# Fitting a Helical Minibinder to a Pentatricopeptide Repeat Protein

The surface our binder covers is mostly helical, with a few loop residues, and mixes nonpolar and polar side chains. It belongs to a rosid pentatricopeptide repeat protein, possibly a single domain of it.

Target: MYGSCGLVHSAESVFNAVPAKGSLTWTAIIEAYGYNSLWQDAIKLFDEMISRKFTPNDFTFKVVLSICDQAGLTDDACRIFELMSKRYKVKISGEHYAIIIGLLNRSGRTTAAQRFIDMNNLSS

Starting binder, 63 residues forming two helices: SRRRRRRRRRRRARRLLRRNRERADEYYEGYEDDEDAREEKAAVMALADISRQMVELAEAADD

In silico complex, binder last:
Amino acid sequence: MYGSCGLVHSAESVFNAVPAKGSLTWTAIIEAYGYNSLWQDAIKLFDEMISRKFTPNDFTFKVVLSICDQAGLTDDACRIFELMSKRYKVKISGEHYAIIIGLLNRSGRTTAAQRFIDMNNLSS
Amino acid sequence: SRRRRRRRRRRRARRLLRRNRERADEYYEGYEDDEDAREEKAAVMALADISRQMVELAEAADD
Repeated sequence: MYGSCGLVHSAESVFNAVPAKGSLTWTAIIEAYGYNSLWQDAIKLFDEMISRKFTPNDFTFKVVLSICDQAGLTDDACRIFELMSKRYKVKISGEHYAIIIGLLNRSGRTTAAQRFIDMNNLSS
Repeated sequence: SRRRRRRRRRRRARRLLRRNRERADEYYEGYEDDEDAREEKAAVMALADISRQMVELAEAADD
């Protein structure tokens, strides 16, 4: 559609024109794509952010996990959760666990959800 | 239900975009003389506004 397509191109132009991109610039374009149902593109932008050595902050991870939750992207959510916890060592909250468990269950992977619960001692 | 889902999506998008603007204001506080910081802050705010316009346009197209 011309309207949506034109605004996507405008967002890309704004993003590309920033000479010194910080983590907030990356998070903003990821948000724009994710909340406009460009879910795979939003995840690609997140992966590009990492490949270019920009460090996602806790807000960035909240944004991308929320996109996965809305879009039902279970495999991406699990992968991003591992990056968050193991590579970037971000403090994991109950909200993060709930997103992963909910996605696994909604995708029919109830055995994997139970293993995730057990491995993370969430059934205390 | 379609109308309710659209209102919920729009409300959520506005909250998150406002949050992003607030974070940009806080992050660049004290960097007003840095041209690169001013350009990035302006870009973050423009991206937030474009995202809001995309939500509004998508809703109009659904009608």

Every structure and binding effect here comes from computer prediction, with no laboratory measurement. Each round edits the best binder so far, called the template, and is compared with it.

## Round 1

Would you keep or drop the variant with Ile50 to Thr and Ala61 to Ser?

Result: Drop it; predicted binding suffers. Ile50, in helix 2, rests on target Leu7, Ser10 and Ala11, while Ala61 has no stable partner. The variant finds no reliable pose. A smaller, polar threonine may suit that largely nonpolar patch poorly.

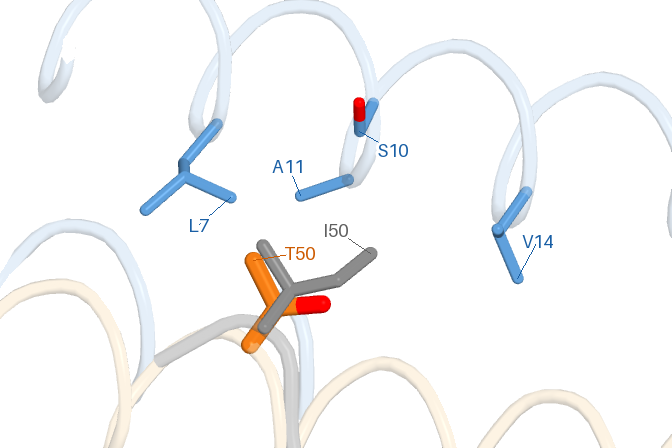
Ile50 to Thr near target Leu7, Ser10 and Ala11, with the old side chain gray, the new one orange and target residues blue. The close-ups each come from a single predicted structure, whose polar contacts are dashed; the text counts only contacts that most of the models share.

## Round 2

In which direction do Glu40 to Asp and Val44 to Ile push binding?

Result: Downward, in the prediction. In helix 2, Glu40 hydrogen-bonds to target Thr25 and the Gly22 backbone, and Val44 touches target Leu24. The variant's placement is uncertain. Aspartate, one carbon shorter, may not reach those partners.

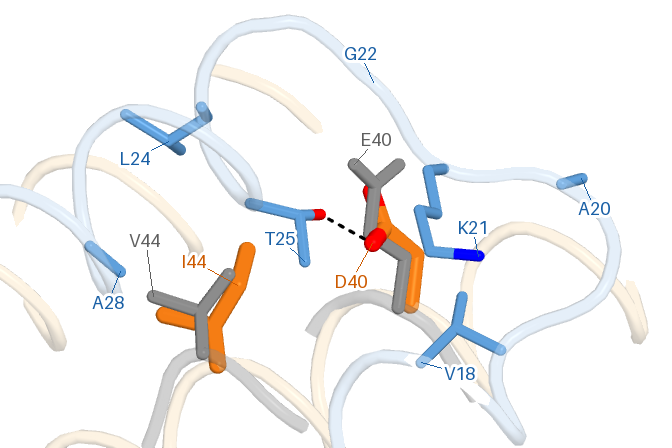
Glu40 to Asp and Val44 to Ile beside target Gly22, Leu24 and Thr25.

## Round 3

Do Arg12 to Lys and Val55 to Asn make a gain-of-binding variant?

Result: No, the predicted effect is neutral, and the template stays. Lys12, in helix 1, loses arginine's hydrogen bond to target Ser66. Asn55 only grazes target Asn36, where valine's backbone made a hydrogen bond. Neither bond seems essential here.

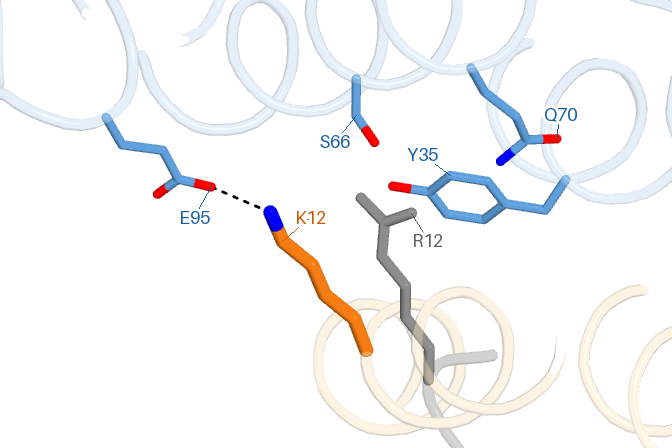
Arg12 to Lys near target Ser66 and Gln70.

## Round 4

Would you keep Ala24 to Glu with Leu47 to Val?

Result: Drop them; modelled binding weakens. Ala24 merely brushes target Leu24, but Leu47, midway along helix 2, nestles among target Ala11, Val14, Ala28 and Ile29. No dependable pose emerges. Valine may underfill this hydrophobic pocket, though the added charge could also matter.

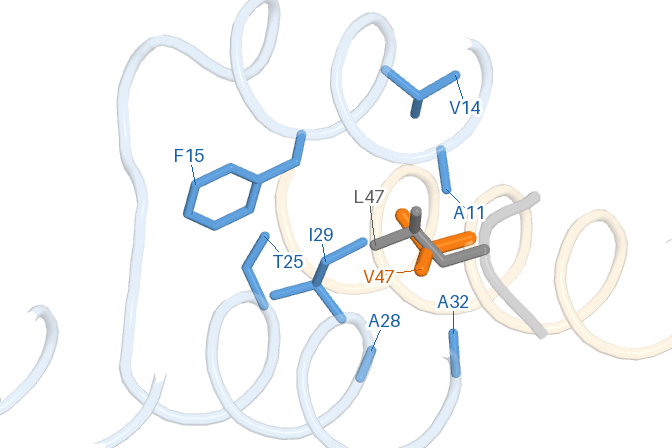
Leu47 to Val among target Ala11, Val14, Ala28 and Ile29.

## Round 5

Which way do Leu16 to Glu and Arg19 to Asp move binding?

Result: Nowhere; predicted binding stays put, as does the template. In helix 1, Glu16 trades leucine's packing on target Tyr35 for a hydrogen bond, but approaches the like charge of target Glu31. These effects may cancel. Asp19 loses only a faint touch on target Phe59.

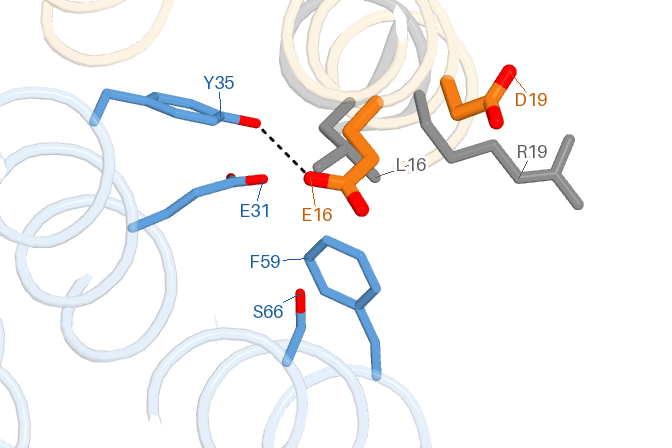
Leu16 to Glu and Arg19 to Asp near target Glu31, Tyr35 and Phe59.

## Round 6

Should Arg23 to Leu with Glu39 to Gln count as a gain?

Result: Yes, the pair gains predicted binding and becomes the template. Leu23, in helix 1, keeps arginine's contact with target Phe59, and Gln39 settles against target Pro19, which glutamate hardly reached. Uncharged side chains plausibly suit these nonpolar rings, though either edit could be responsible.

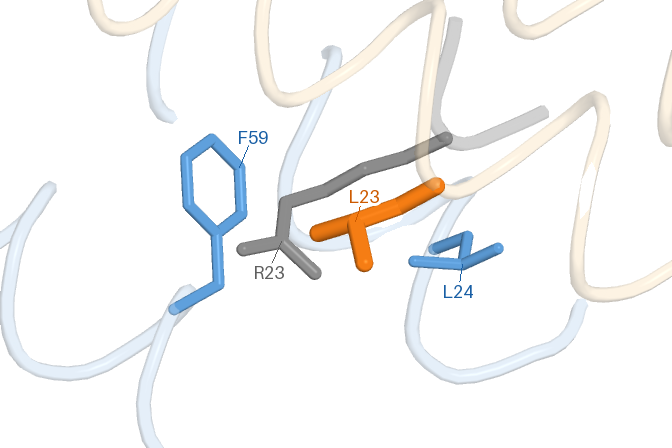
Arg23 to Leu beside target Leu24 and Phe59.

## Round 7

Keep or drop Leu17 to Phe with Leu47 to Ala?

Result: Drop them; predicted binding falls sharply. Leu17, in helix 1, leans on target Tyr35, and Leu47 fills the pocket by target Ala28. The variant cannot be placed with confidence. Alanine probably leaves a cavity, and phenylalanine may crowd the tyrosine.

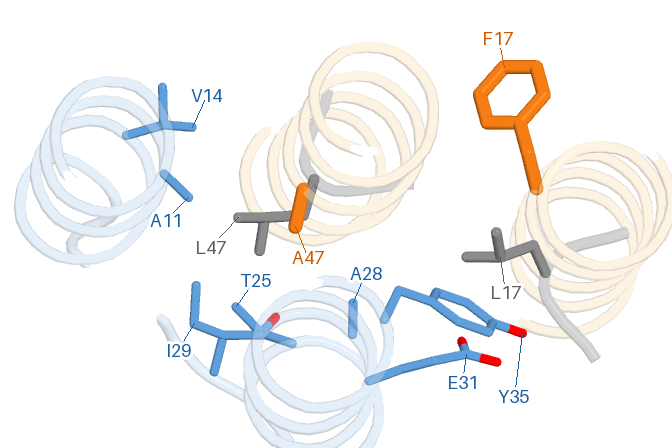
Leu47 to Ala and Leu17 to Phe near target Ala28, Ile29 and Tyr35.

## Round 8

In which direction do Leu16 to His and Leu47 to Ile push binding?

Result: Neither; computed binding holds, so the template stands. His16 retains leucine's current contact with target Phe59 and adds target Lys62. Ile47 keeps target Val14 and Ala28, exchanging Ala11 and Ile29 for Phe15. The pocket apparently accepts another hydrophobic shape of the same size.

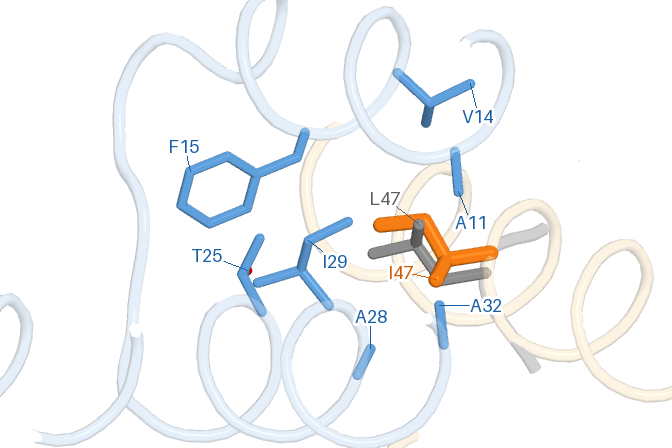
Leu47 to Ile among target Val14, Phe15 and Ala28.

## Round 9

Do Arg9 to Asn and Leu57 to Arg make a gain-of-binding variant?

Result: Yes, with a large predicted gain, and this is the new template. Asn9 keeps the contact with target Gln70 while removing a positive charge near target Arg106, although binder Arg5 now approaches that residue. Late in helix 2, Leu57 only skimmed target Leu7; Arg57 lies against it and hydrogen-bonds to the target's Gly3 backbone. Arginine's long stem and polar tip seem well matched here, but both edits may contribute.

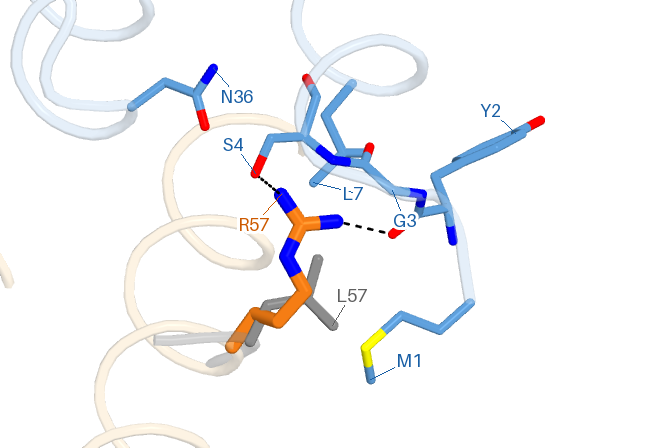
Leu57 to Arg beside target Gly3 and Leu7.

## Round 10

Would you keep Leu16 to Gln with Leu23 to Ile?

Result: Drop them; binding is expected to suffer. Gln16 only grazes target Phe59, where leucine sat firmly. Ile23 touches target Leu24 as well as Phe59. Elsewhere, binder Ser51 loses its hydrogen bond to the target's Ala32 backbone. Polarity alone is an unlikely explanation, since Glu16 and His16 were tolerated.

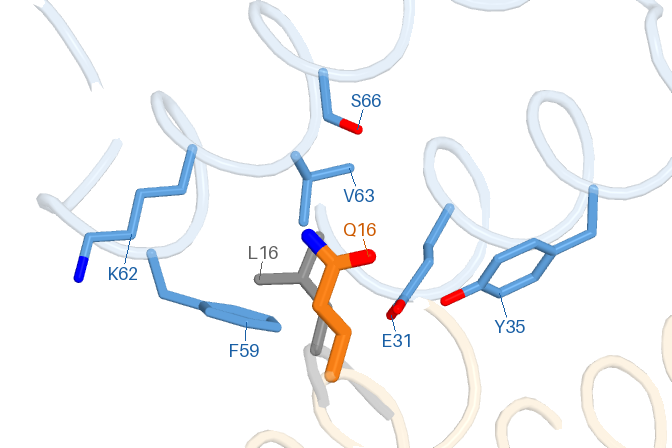
Leu16 to Gln near target Glu31, Tyr35 and Phe59.

## Round 11

Which way do Asn20 to Phe and Ile50 to Arg move binding?

Result: Steeply downward, by prediction. Asn20, in helix 1, hydrogen-bonds to target Glu31, which phenylalanine's side chain cannot do. Arg50 would bring bulk and charge to the patch at target Leu7 and Ala11. With no credible pose, both explanations remain inferences.

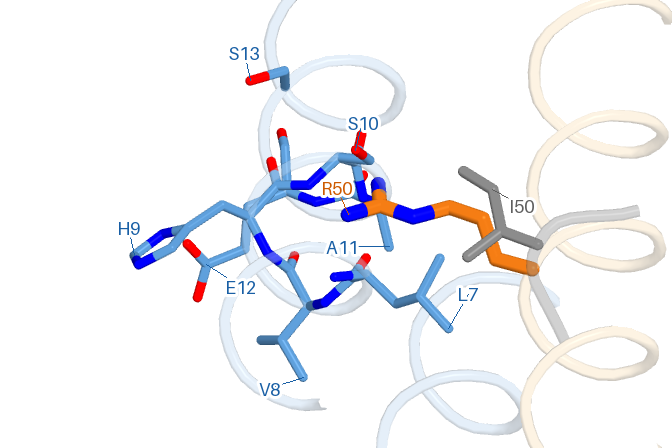
Ile50 to Arg, laid onto the earlier design's pose, near target Leu7, Ser10 and Ala11.

## Round 12

Should Val44 to Ile with Met54 to Ile count as a gain?

Result: Yes, modelled binding improves, and both enter the template. Ile44 adds target Thr25 to valine's contact with Leu24. Ile54 gives up target Val8 but keeps Leu7, Ala32, Tyr35 and Asn36. Extra reach at 44 or a less flexible side chain at 54 may help. Round 2's loss now points more toward Asp40.

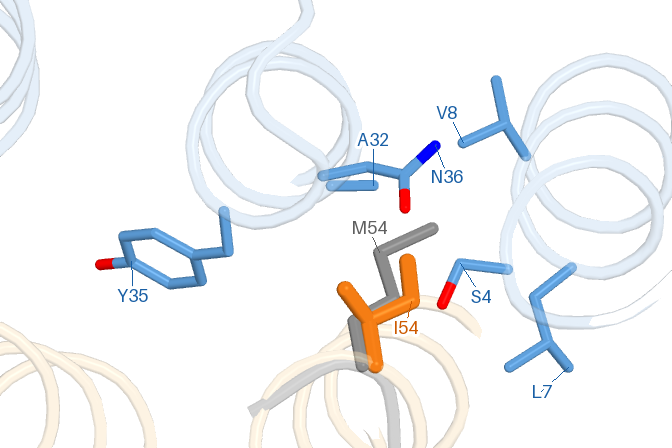
Met54 to Ile among target Leu7, Ala32, Tyr35 and Asn36.

## Round 13

Keep or drop Leu16 to Ser with Arg57 to Leu?

Result: Drop them; predicted binding suffers badly. Ser16 hydrogen-bonds to target Glu31 but abandons Phe59 and Val63. Leu57 loses the bond to the target's Gly3 backbone and scarcely reaches Leu7. This supports a role for Arg57 without isolating it.

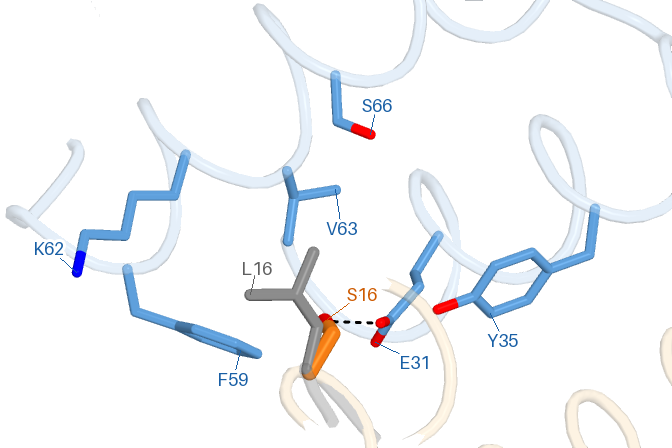
Leu16 to Ser near target Glu31, Phe59 and Val63.

## Round 14

In which direction do Glu40 to Gln and Ser51 to Ala push binding?

Result: Nowhere, by prediction; the template is unchanged. Gln40 keeps the hydrogen bond to the target's Gly22 backbone, loses the one to Thr25 and shifts toward Ala20. Ala51 replaces serine's hydrogen bond to target Ala32 with simple packing. Position 40 evidently needs no charge.

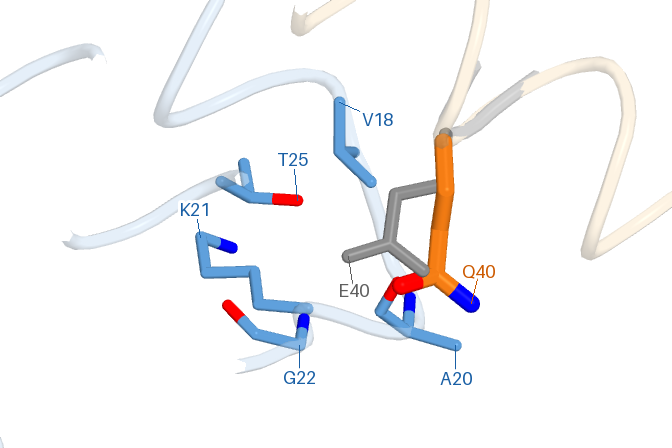
Glu40 to Gln beside target Ala20, Gly22 and Thr25.

## Round 15

Do Leu17 to Phe and Gln53 to Asn make a gain-of-binding variant?

Result: No, they lose heavily in predicted binding. Phe17 gives up leucine's packing on target Tyr35, making a backbone hydrogen bond to target Glu31 instead. Asn53 still touches target Leu7, so suspicion falls mainly on the bulky ring.

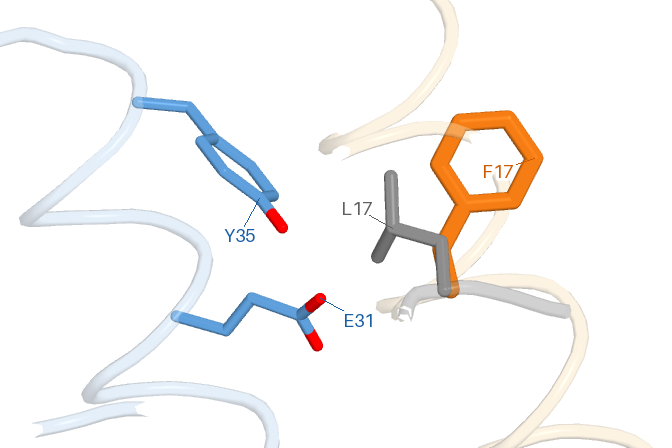
Leu17 to Phe beside target Glu31 and Tyr35.

## Round 16

Would you keep Arg5 to Gln with Ile44 to Val?

Result: Drop them; computed binding declines. Gln5 removes the like-charge approach to target Arg106, which ought to help. Val44, however, keeps only target Leu24 and loses Thr25, suggesting that isoleucine's extra carbon matters.

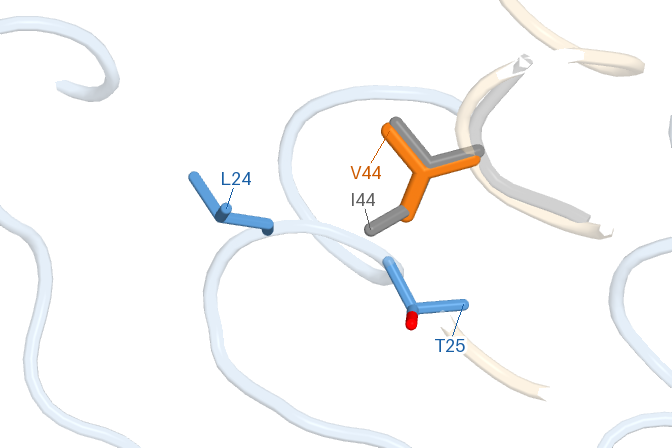
Ile44 to Val beside target Leu24 and Thr25.

## Round 17

Which way do Ala13 to Gly, Leu17 to Phe and Leu23 to Ile move binding?

Result: Far downward, in the model. Gly13 swaps alanine's packing on target Tyr35 for a backbone hydrogen bond and may loosen helix 1. Ile23 keeps leucine's partners, while binder Arg12 loses packing on target Ser66 and Asp69. Phe17 does touch Tyr35 here, so losing that contact cannot explain every setback with phenylalanine.

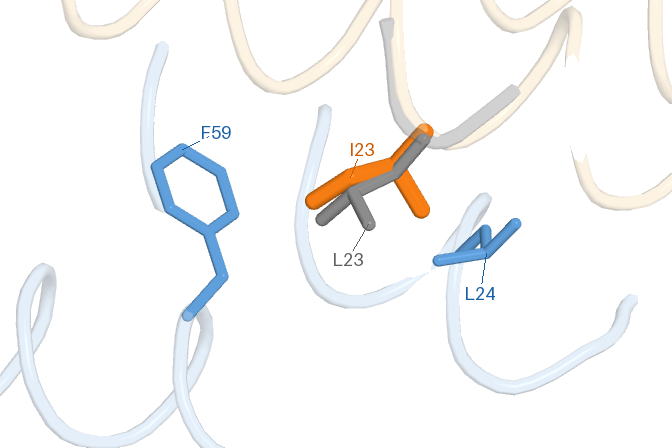
Leu23 to Ile beside target Leu24 and Phe59.

## Round 18

Should Asn20 to Thr, Glu40 to Gln and Met45 to Phe count as a gain?

Result: Yes, predicted binding rises, and all three join the template. Thr20 preserves asparagine's contacts with target Glu31 and Phe59. Gln40 loses target Thr25 but hydrogen-bonds to the Ala20 and Gly22 backbones. Position 45 has no steady target contact before or after. Elsewhere, binder Tyr27 gains a hydrogen bond to target Asn57. Gln40 also appeared in a neutral variant, so the source of the gain is unclear.

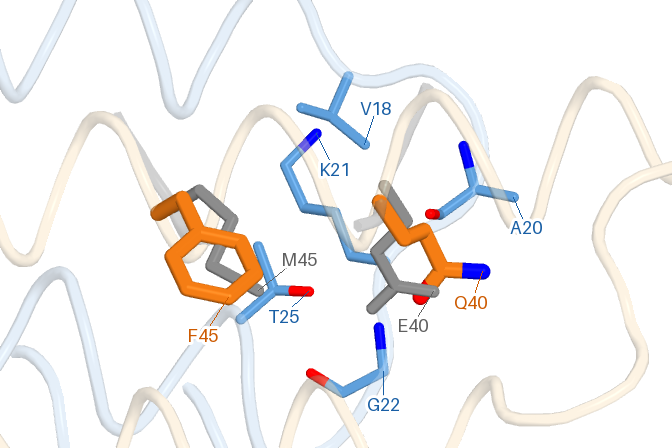
Glu40 to Gln and Met45 to Phe, with target Ala20, Lys21 and Gly22.

## Round 19

Keep or drop Leu17 to Ile with Leu47 to Arg?

Result: Drop them; predicted binding plunges. No trustworthy pose remains. Arg47 would bury a charge in the hydrophobic pocket at target Ala28 and Ile29, the likelier cause, though Ile17 may also fit target Tyr35 less well than leucine.

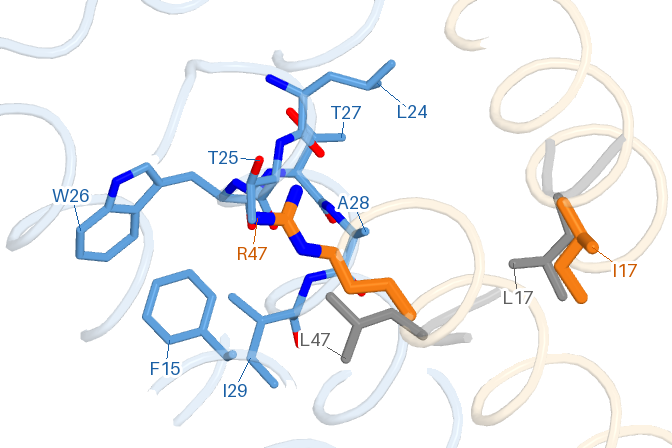
Leu47 to Arg and Leu17 to Ile, laid onto the earlier design's pose, with target Thr25, Ala28 and Ile29.

## What the target asks of a binder

The best design is the round 18 template, carrying the edits from rounds 6, 9, 12 and 18. It has a confidently modelled interface and is predicted to bind far better than the start.

Final binder: SRRRRRRRNRRRARRLLRRTRELADEYYEGYEDDEDARQQKAAIFALADISRQIVERAEAADD

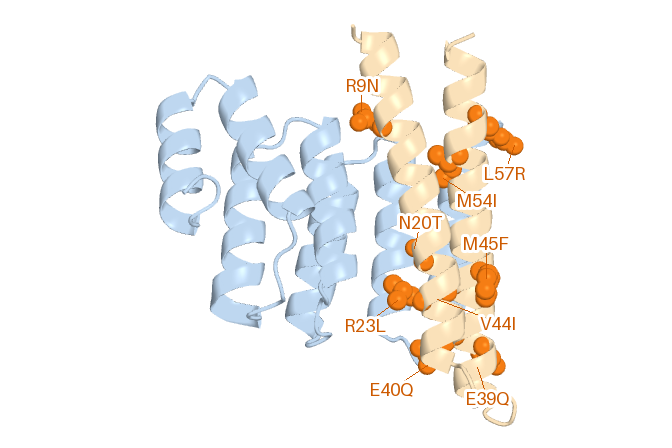
The final complex, with the target pale blue, the binder pale orange and side chains that differ from the start as orange spheres.

Along binder helix 2, the predictions favor a hydrophobic stripe: leucine or isoleucine at 47 in the pocket by target Val14 and Ala28, and isoleucines at 44, 50 and 54. Long polar side chains flank it and bond to the target backbone: glutamine or glutamate at 40, and arginine at 57.

In helix 1, they favor Leu17 on target Tyr35, Leu23 on target Phe59, and a small hydrogen-bonding residue at 20 facing target Glu31. Position 16 tolerates some variety. Binder Arg12 and Arg15 end in salt bridges with target Asp69 and Glu95, while neutral Asn9 avoids repelling target Arg106.

With the caution that edits always came in combination, the predictions argue against smaller or charged residues at 47, polar ones at 50, shortening at 40 or 44, and phenylalanine at 17.